Engineer: The starting design is a nanobody with this sequence: QVQLVESGGGLVQAEGSLRLSCLVSGDVSFYSLMGWYRQAPGKQREFVARIYFLGRTKYADSVRGRFTISKDNSKKTLYLQMGSLQPEDTAVYYCRLMSRGSYWGQGTQVTVSS

Its target is a large polyvalent protein-associated domain-containing protein from Bacillota: MDINNYDYLLRNVLVSGLQVKAYEDKYERTDYMYCIENGLVYDEEQHQRLGYKLDAYKDIYIKDLENYVNCICENKDIDLDDLKLYYKEKLEND

Predicted complex (target, then binder):
């Protein structure tokens, strides 16, 4: 296992995950219902832009996670489909 | 076409429990922000609970410790487990999905008698 490649890919997952969380918070705080509850002026264009950014960071997070998982499977000579089957069987037997 | 259908509401005595379900259908990502709101007669619709993309949850102060939001991705269903119900929890409960827009269910009535 290349420790530098593993560390790089894991860092990417953590960074994109933090961005998802940050944009979820911004999206929530610009929501119409949030604005009504807190006496704020609702800016629909701002809320929509944040929604698109949030969706983009979710896509980045999913890709980063796929890259990380693929790296683990390749380094351990483990097929992703075999890994999914293994965990499915383990959960069903516990 | 996106549809949200709530179920599980009804009449229950104080200190009782109910589990609300919200079935999501249509071509929409179930990994969007989802939550529950409620509206009592003559009052403004208010936030109850939310579940986020990575699984963290948030609750209104009035329900924290008594209500639990969860979802089952394989069934495309959002849940609200409501325990220790009080008459003040009486309301129409609405499921909401936030995905570059806002989708609401039709609501399900919860009535808590003393």
């Amino acid at each position: 296992m290349d420790i530098n490649n593993y560390d790089y890919l894991l860092r990417n997952v953590l960074v994109s995950g933090l961005q998802v969380k940050a944009y979820e918070d911004k999206y929530e705080r610009t929501d119409y219902m949030y604005c009504i509850e807190n006496g704020l002026v609702y800016d629909e264009e701002q809320h929509q832009r944040l929604g698109y950014k949030l969706d983009a960071y979710k896509d980045i997070y999913i890709k980063d996670l796929e890259n990380y998982v693929n790296c683990i499977c390749e380094n351990k000579d483990i097929d992703l489909d075999d890994l999914k089957l293994y965990y499915k069987e383990k959960l069903e037997n516990d | 076409q996106v549809q949200l259908v709530e179920s599980g509401g009804g009449l229950v005595q104080a200190e009782g429990s109910l589990r609300l379900s919200c079935l999501v259908s249509g071509d929409v990502s179930f990994y969007s922000l989802m939550g529950w709101y409620r509206q009592a007669p003559g009052k403004q619709r208010e936030f109850v609970a939310r579940i986020y993309f990575l699984g963290r949850t948030k609750y209104a102060d009035s329900v924290r410790g008594r209500f639990t939001i969860s979802k089952d991705n394989s069934k495309k269903t959002l849940y609200l487990q409501m325990g220790s119900l009080q008459p003040e929890d009486t309301a129409v409960y609405y499921c909401r999905l936030m995905s570059r827009g806002s989708y609401w269910g039709q609501g399900t009535q919860v009535t808590v008698s003393s």

How does the nanobody sit?

Analyst: It lies against a largely helical, acidic surface. Numbering each chain sequentially, its CDR2 residues Arg50, Arg56 and Lys58 form salt bridges with a target patch of Glu24, Asp25 and Glu28. CDR3 reaches target Tyr27, Asp31 and Asp55, while the framework covers target Met33. Structures and outcomes alike come from computational prediction, without lab measurement.

Engineer: What about F53V with R96Q? Binder Phe53 rests against target Val20, Lys58, Tyr61 and Ile62, and binder Arg96 pairs with target Asp31.

Analyst: This mutant comes out ahead in the prediction and becomes the incumbent. Val53 keeps target Val20, Lys58 and a backbone hydrogen bond to Glu24. Binder Gln96 and Ser102 both hydrogen-bond to target Asp31. Smaller side chains may let the nanobody settle better, but neither mutation is isolated.

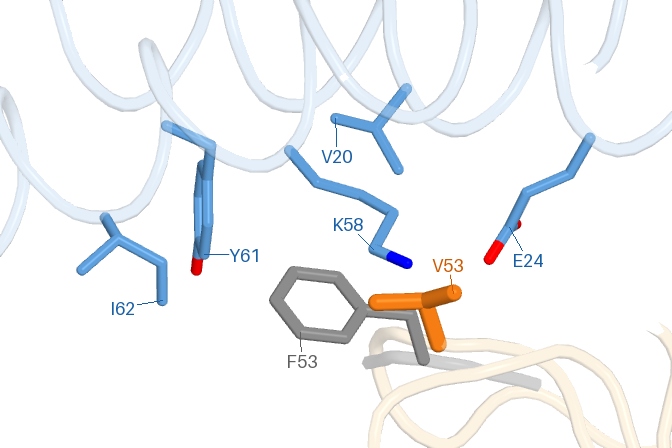
F53V beside target Val20, Glu24, Lys58, Tyr61 and Ile62, with the old side chain gray, the new orange and target residues blue. In every panel, a dashed line is a polar contact in that particular model; some don't hold up in repeat predictions, and the text doesn't count them.

Engineer: And R50M with Y52L? Arg50 forms a salt bridge with target Glu28, while binder Tyr52 hydrogen-bonds to it and lies against target Glu24.

Analyst: Predicted binding is far weaker, with no reliable placement. Losing both a positive charge and a ring probably undermines the hold on the acidic patch.

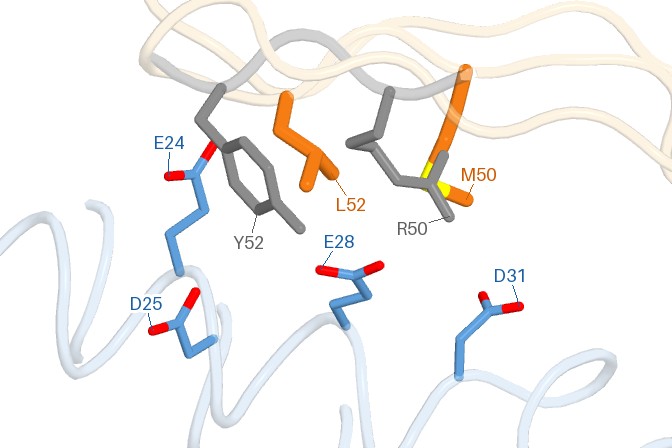
R50M and Y52L near target Glu24, Asp25, Glu28 and Asp31.

Engineer: In CDR3, Ser99 grazes target Tyr27 and Ser102 hydrogen-bonds to target Asp31. What do S99L and S102P do?

Analyst: The mutant falls far behind in the prediction, and its position is uncertain. Proline lacks serine's hydroxyl and restricts the backbone, so it may disturb the loop, as may leucine's bulk.

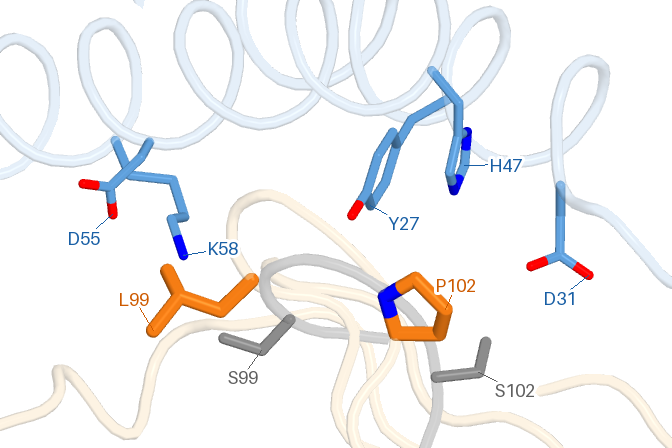
S99L and S102P with target Tyr27, Asp31 and nearby residues.

Engineer: How about R56E with Q96K? Binder Arg56 touches target Lys21 and pairs with Asp25, while binder Gln96 hydrogen-bonds to target Asp31.

Analyst: Predicted binding is much weaker. Lys96 gains a salt bridge to target Asp31, but Glu56 loses target Asp25 and scarcely reaches Lys21. An acid facing an acidic patch plausibly costs more than the new bridge returns.

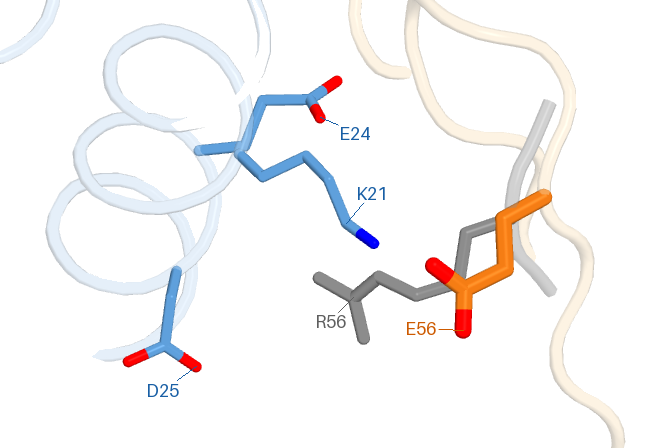
R56E beside target Lys21, Glu24 and Asp25.

Engineer: Binder Met98 lies against target Tyr27 and Asp31, and the backbone of binder Gly101 bonds to that tyrosine. What happens with M98I and G101T?

Analyst: They come out far behind in the prediction, without a dependable pose. Both new side chains branch close to the backbone, which this loop may not accommodate.

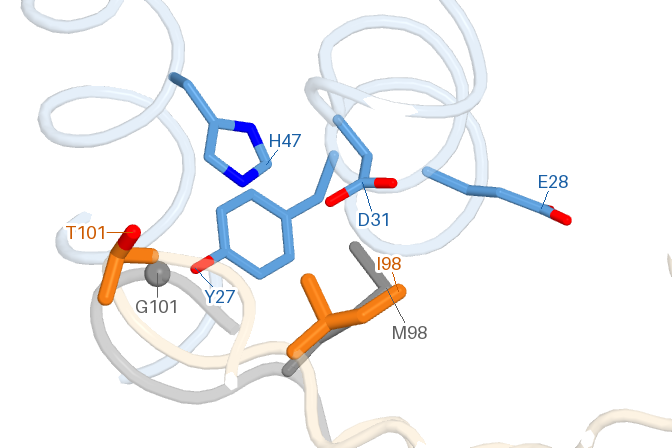
M98I and G101T near target Tyr27, Glu28, Asp31 and His47.

Engineer: What about R50K and M98Q, changing the residues that pair with target Glu28 and cover target Tyr27?

Analyst: Predicted binding is far weaker, and no contacts can be trusted. Lysine keeps the charge, so arginine's shape, methionine's nonpolar character or both may matter.

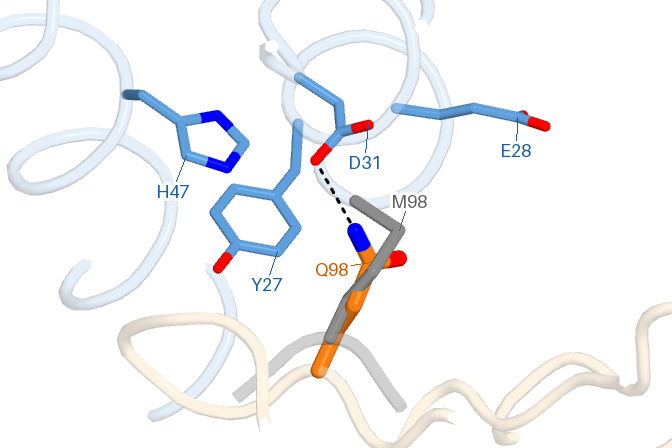
M98Q near target Tyr27, Glu28, Asp31 and His47.

Engineer: And L33V with V53I? Both old residues touch target Glu24, and Val53 also meets target Val20 and Lys58.

Analyst: The prediction puts this mutant far behind and cannot place it reliably. Both sites stay hydrophobic, which suggests that length and shape matter.

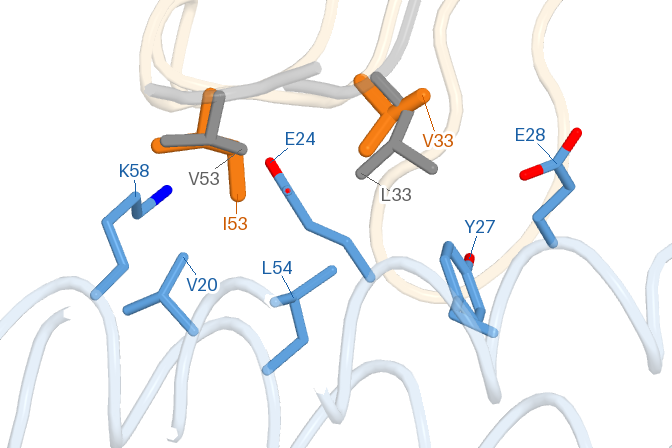
L33V and V53I among target Val20, Glu24, Tyr27, Glu28, Leu54 and Lys58.

Engineer: What about Y31N with Y52F? Binder Tyr31 bonds through its backbone to target Lys58. Binder Tyr52 rests on target Glu24 and Glu28, hydrogen-bonding to the latter.

Analyst: Predicted binding is stronger, and this becomes the incumbent. Asn31 keeps the backbone bond, Phe52 keeps the packing, and binder Leu33 now reaches target Glu28. The hydroxyl at 52 seems dispensable, though either mutation could supply the gain.

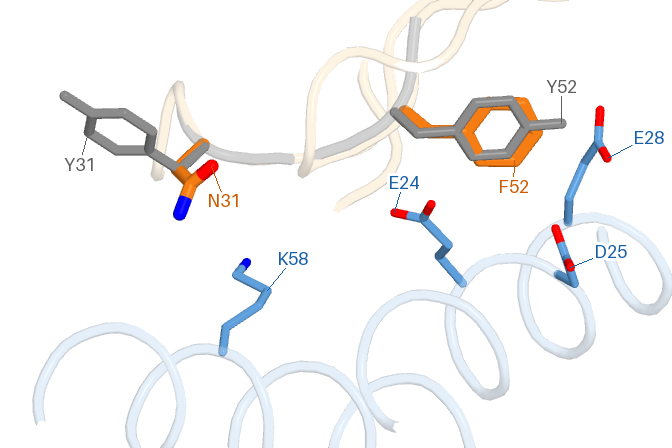
Y31N and Y52F with target Glu24, Asp25, Glu28 and Lys58.

Engineer: F52Q replaces that ring on target Glu24 and Glu28, and M98L replaces the methionine on target Tyr27 and Asp31. How does the pair fare?

Analyst: It lands far behind in the prediction. Gln52 hydrogen-bonds to target Asp25 and Glu28, but Leu98 loses target Tyr27, and binder Arg56 loses a bridge to target Glu24. The new bonds apparently cannot replace the lost contacts.

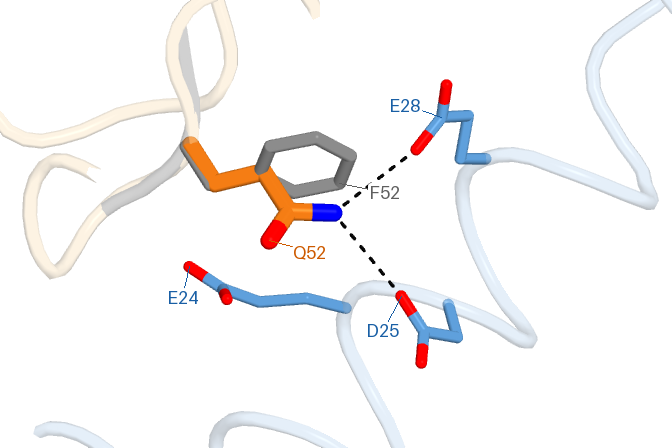
F52Q near target Glu24, Asp25 and Glu28, with the old binder laid onto the new pose.

Engineer: Suppose F52Y and V53F restore the starting residues. Currently Phe52 touches target Glu24 and Glu28, and Val53 touches target Val20 and Lys58.

Analyst: Predicted binding is weaker. The hydrogen bond to target Glu28 returns, as does position 53's packing with target Tyr61 and Ile62. However, binder Leu33 loses target Glu28 and binder Leu54 loses target Val20, so the added bulk may displace neighbors.

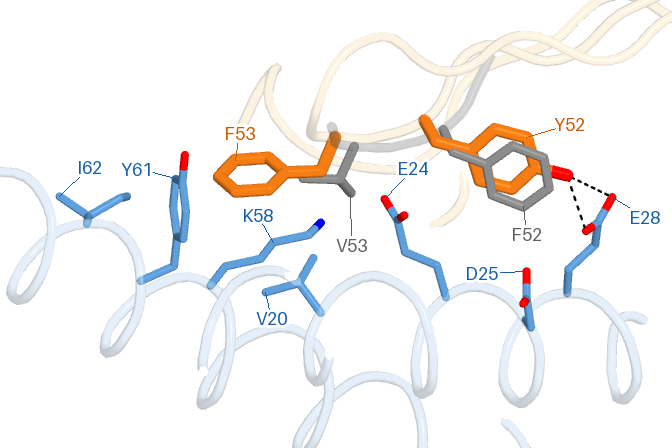
F52Y and V53F with target residues including Val20, Glu28, Tyr61 and Ile62.

Engineer: What about S32Y with G101L? Binder Ser32 only brushes target Lys58, and binder Gly101 has its backbone bond to target Tyr27.

Analyst: This mutant comes out far behind in the prediction. Tyr32 hydrogen-bonds to target Asp55, but Leu101 makes no lasting contact, and binder Arg100 and Ser102 lose hydrogen bonds. Replacing glycine probably reshapes CDR3.

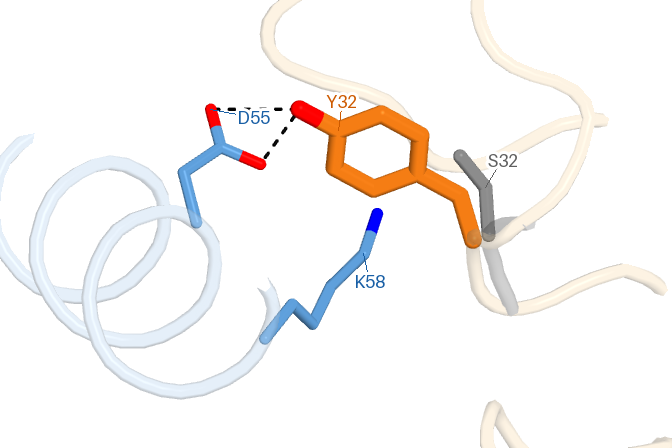
S32Y beside target Asp55 and Lys58.

Engineer: And V53L with S102D? Val53 sits against target Val20 and Lys58, while Ser102 bonds to target Asp31.

Analyst: Predicted binding is much weaker. Leu53 keeps those contacts and adds target Leu54, but Asp102 puts a negative charge beside target Asp31. Repulsion in place of a hydrogen bond is a likely cause.

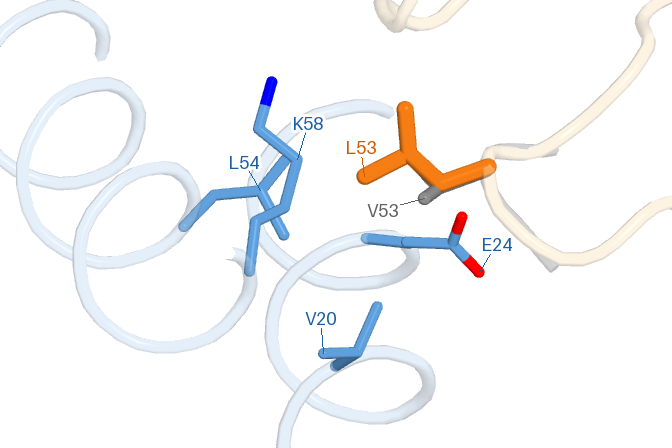
V53L among target Val20, Glu24, Leu54 and Lys58.

Engineer: Binder Leu33 contacts target Glu24, Tyr27 and Glu28, and binder Gln96 bonds to target Asp31. What follows from L33N and Q96R?

Analyst: The mutant drops far behind in the prediction, with no settled pose. Arginine paired with target Asp31 in the starting design, so suspicion falls more on losing leucine's nonpolar packing.

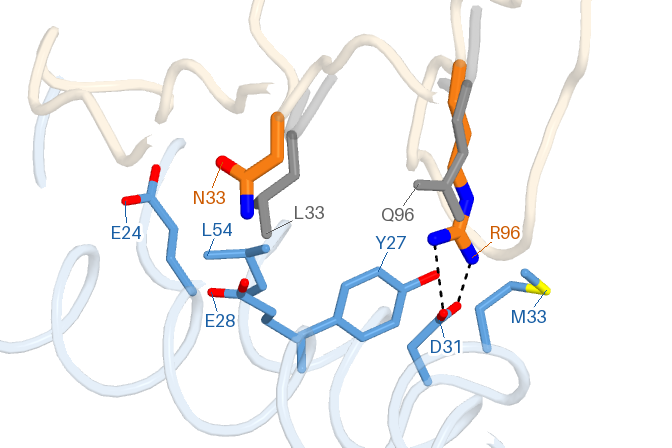
L33N and Q96R with target residues including Glu24, Tyr27, Glu28 and Asp31.

Engineer: How about R50H with F52R? Arg50 pairs with target Glu28, and Phe52 covers target Glu24 and Glu28.

Analyst: Predicted binding is far weaker, and the placement is unclear. Histidine is shorter and mostly neutral, and an arginine at 52 apparently cannot make up for the original charge and ring.

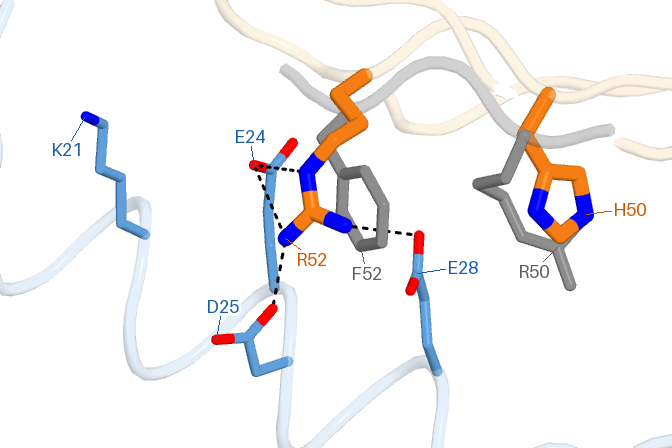
R50H and F52R near target Lys21, Glu24, Asp25 and Glu28.

Engineer: What if F52L changes that same ring, while R56Q replaces the arginine bridging target Glu24 and Asp25?

Analyst: The prediction leaves it far behind. Leu52 touches target Glu24 but loses Glu28, and Gln56 merely skims target Lys21. Reduced packing and missing salt bridges may both contribute.

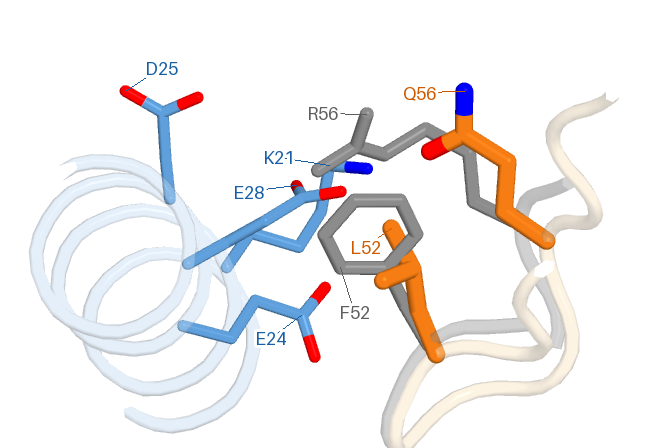
F52L and R56Q near target Lys21, Glu24, Asp25 and Glu28.

Engineer: And N31T with V53F? Binder Asn31 has the backbone bond to target Lys58, and binder Val53 touches that lysine and target Val20.

Analyst: Predicted binding is weaker. Thr31 keeps the bond and Phe53 reaches target Ile62, but binder Phe53 and Leu54 both lack contact with target Val20. Again, the ring may be unseating its neighbor.

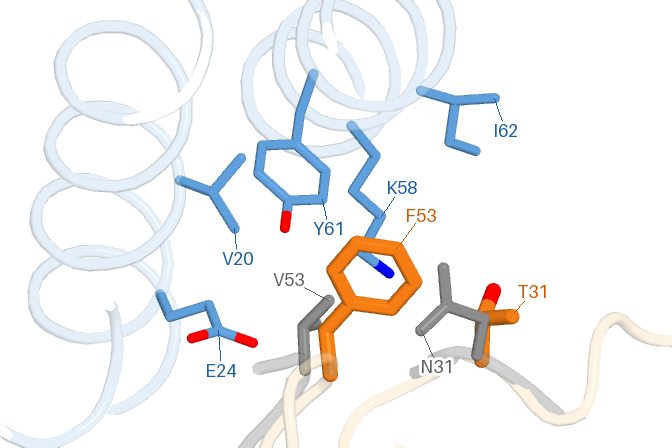
N31T and V53F with target Val20, Glu24, Lys58, Tyr61 and Ile62.

Engineer: What about S32A with R100L? Ser32 hardly meets target Lys58, while binder Arg100 pairs with target Asp55, leans on target Tyr52 and makes a backbone bond to target Tyr27.

Analyst: It comes out far behind in the prediction, with no trustworthy pose. Losing arginine's salt bridge seems the likelier cause, though the mutations are not separated.

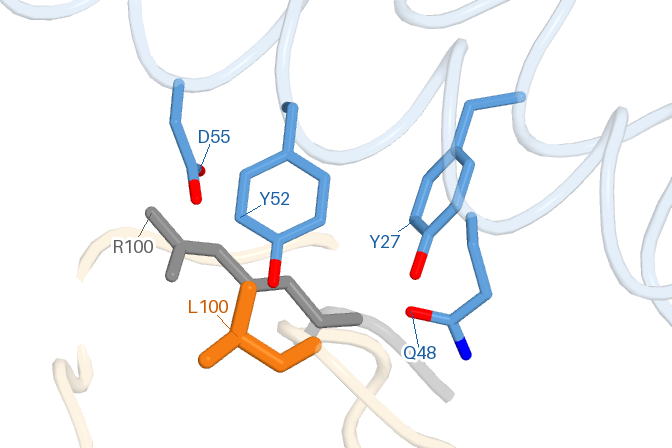
R100L near target Tyr27, Gln48, Tyr52 and Asp55, with the mutant laid onto the earlier design's pose.

Engineer: Which design is best overall?

Analyst: The incumbent carrying Y31N, Y52F, F53V and R96Q: QVQLVESGGGLVQAEGSLRLSCLVSGDVSFNSLMGWYRQAPGKQREFVARIFVLGRTKYADSVRGRFTISKDNSKKTLYLQMGSLQPEDTAVYYCQLMSRGSYWGQGTQVTVSS

Its predicted binding is far stronger than the starting design's, with moderate confidence in the modelled interface.

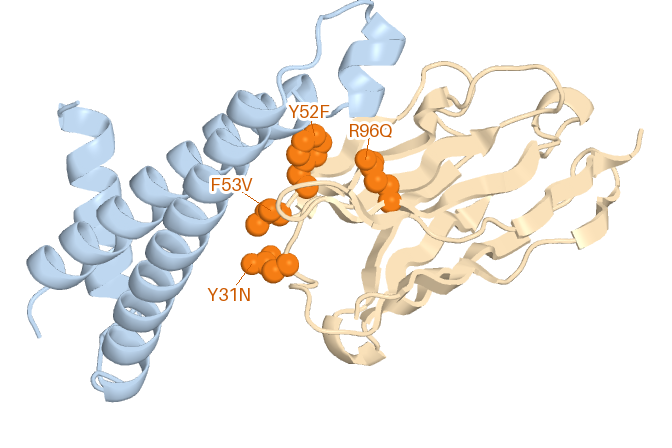
The final complex, with the target pale blue, the binder pale orange and side chains that differ from the start as orange spheres.

Engineer: What does this target want from a binder?

Analyst: The mutations came in pairs, so individual preferences are inferred. The predictions favor binder Arg50 and Arg56 facing target Glu24, Asp25 and Glu28, and binder Arg100 facing target Asp55. They also favor fitted nonpolar packing from binder Leu33, Phe52, a compact Val53 and Met98. Neutral hydrogen-bonding residues, Gln96 and Ser102, suit target Asp31, and binder Gly101 seems to preserve the loop's shape. Framework Tyr37, Arg45 and Trp104 cover target Met33, though no mutant tests them.

The predictions disfavor acids beside the target's acids, replacing those arginines at 50, 56 and 100, losing the ring at 52, and adding bulk at 53 or 101. An extra hydrogen bond or salt bridge may not help if the surrounding packing is lost.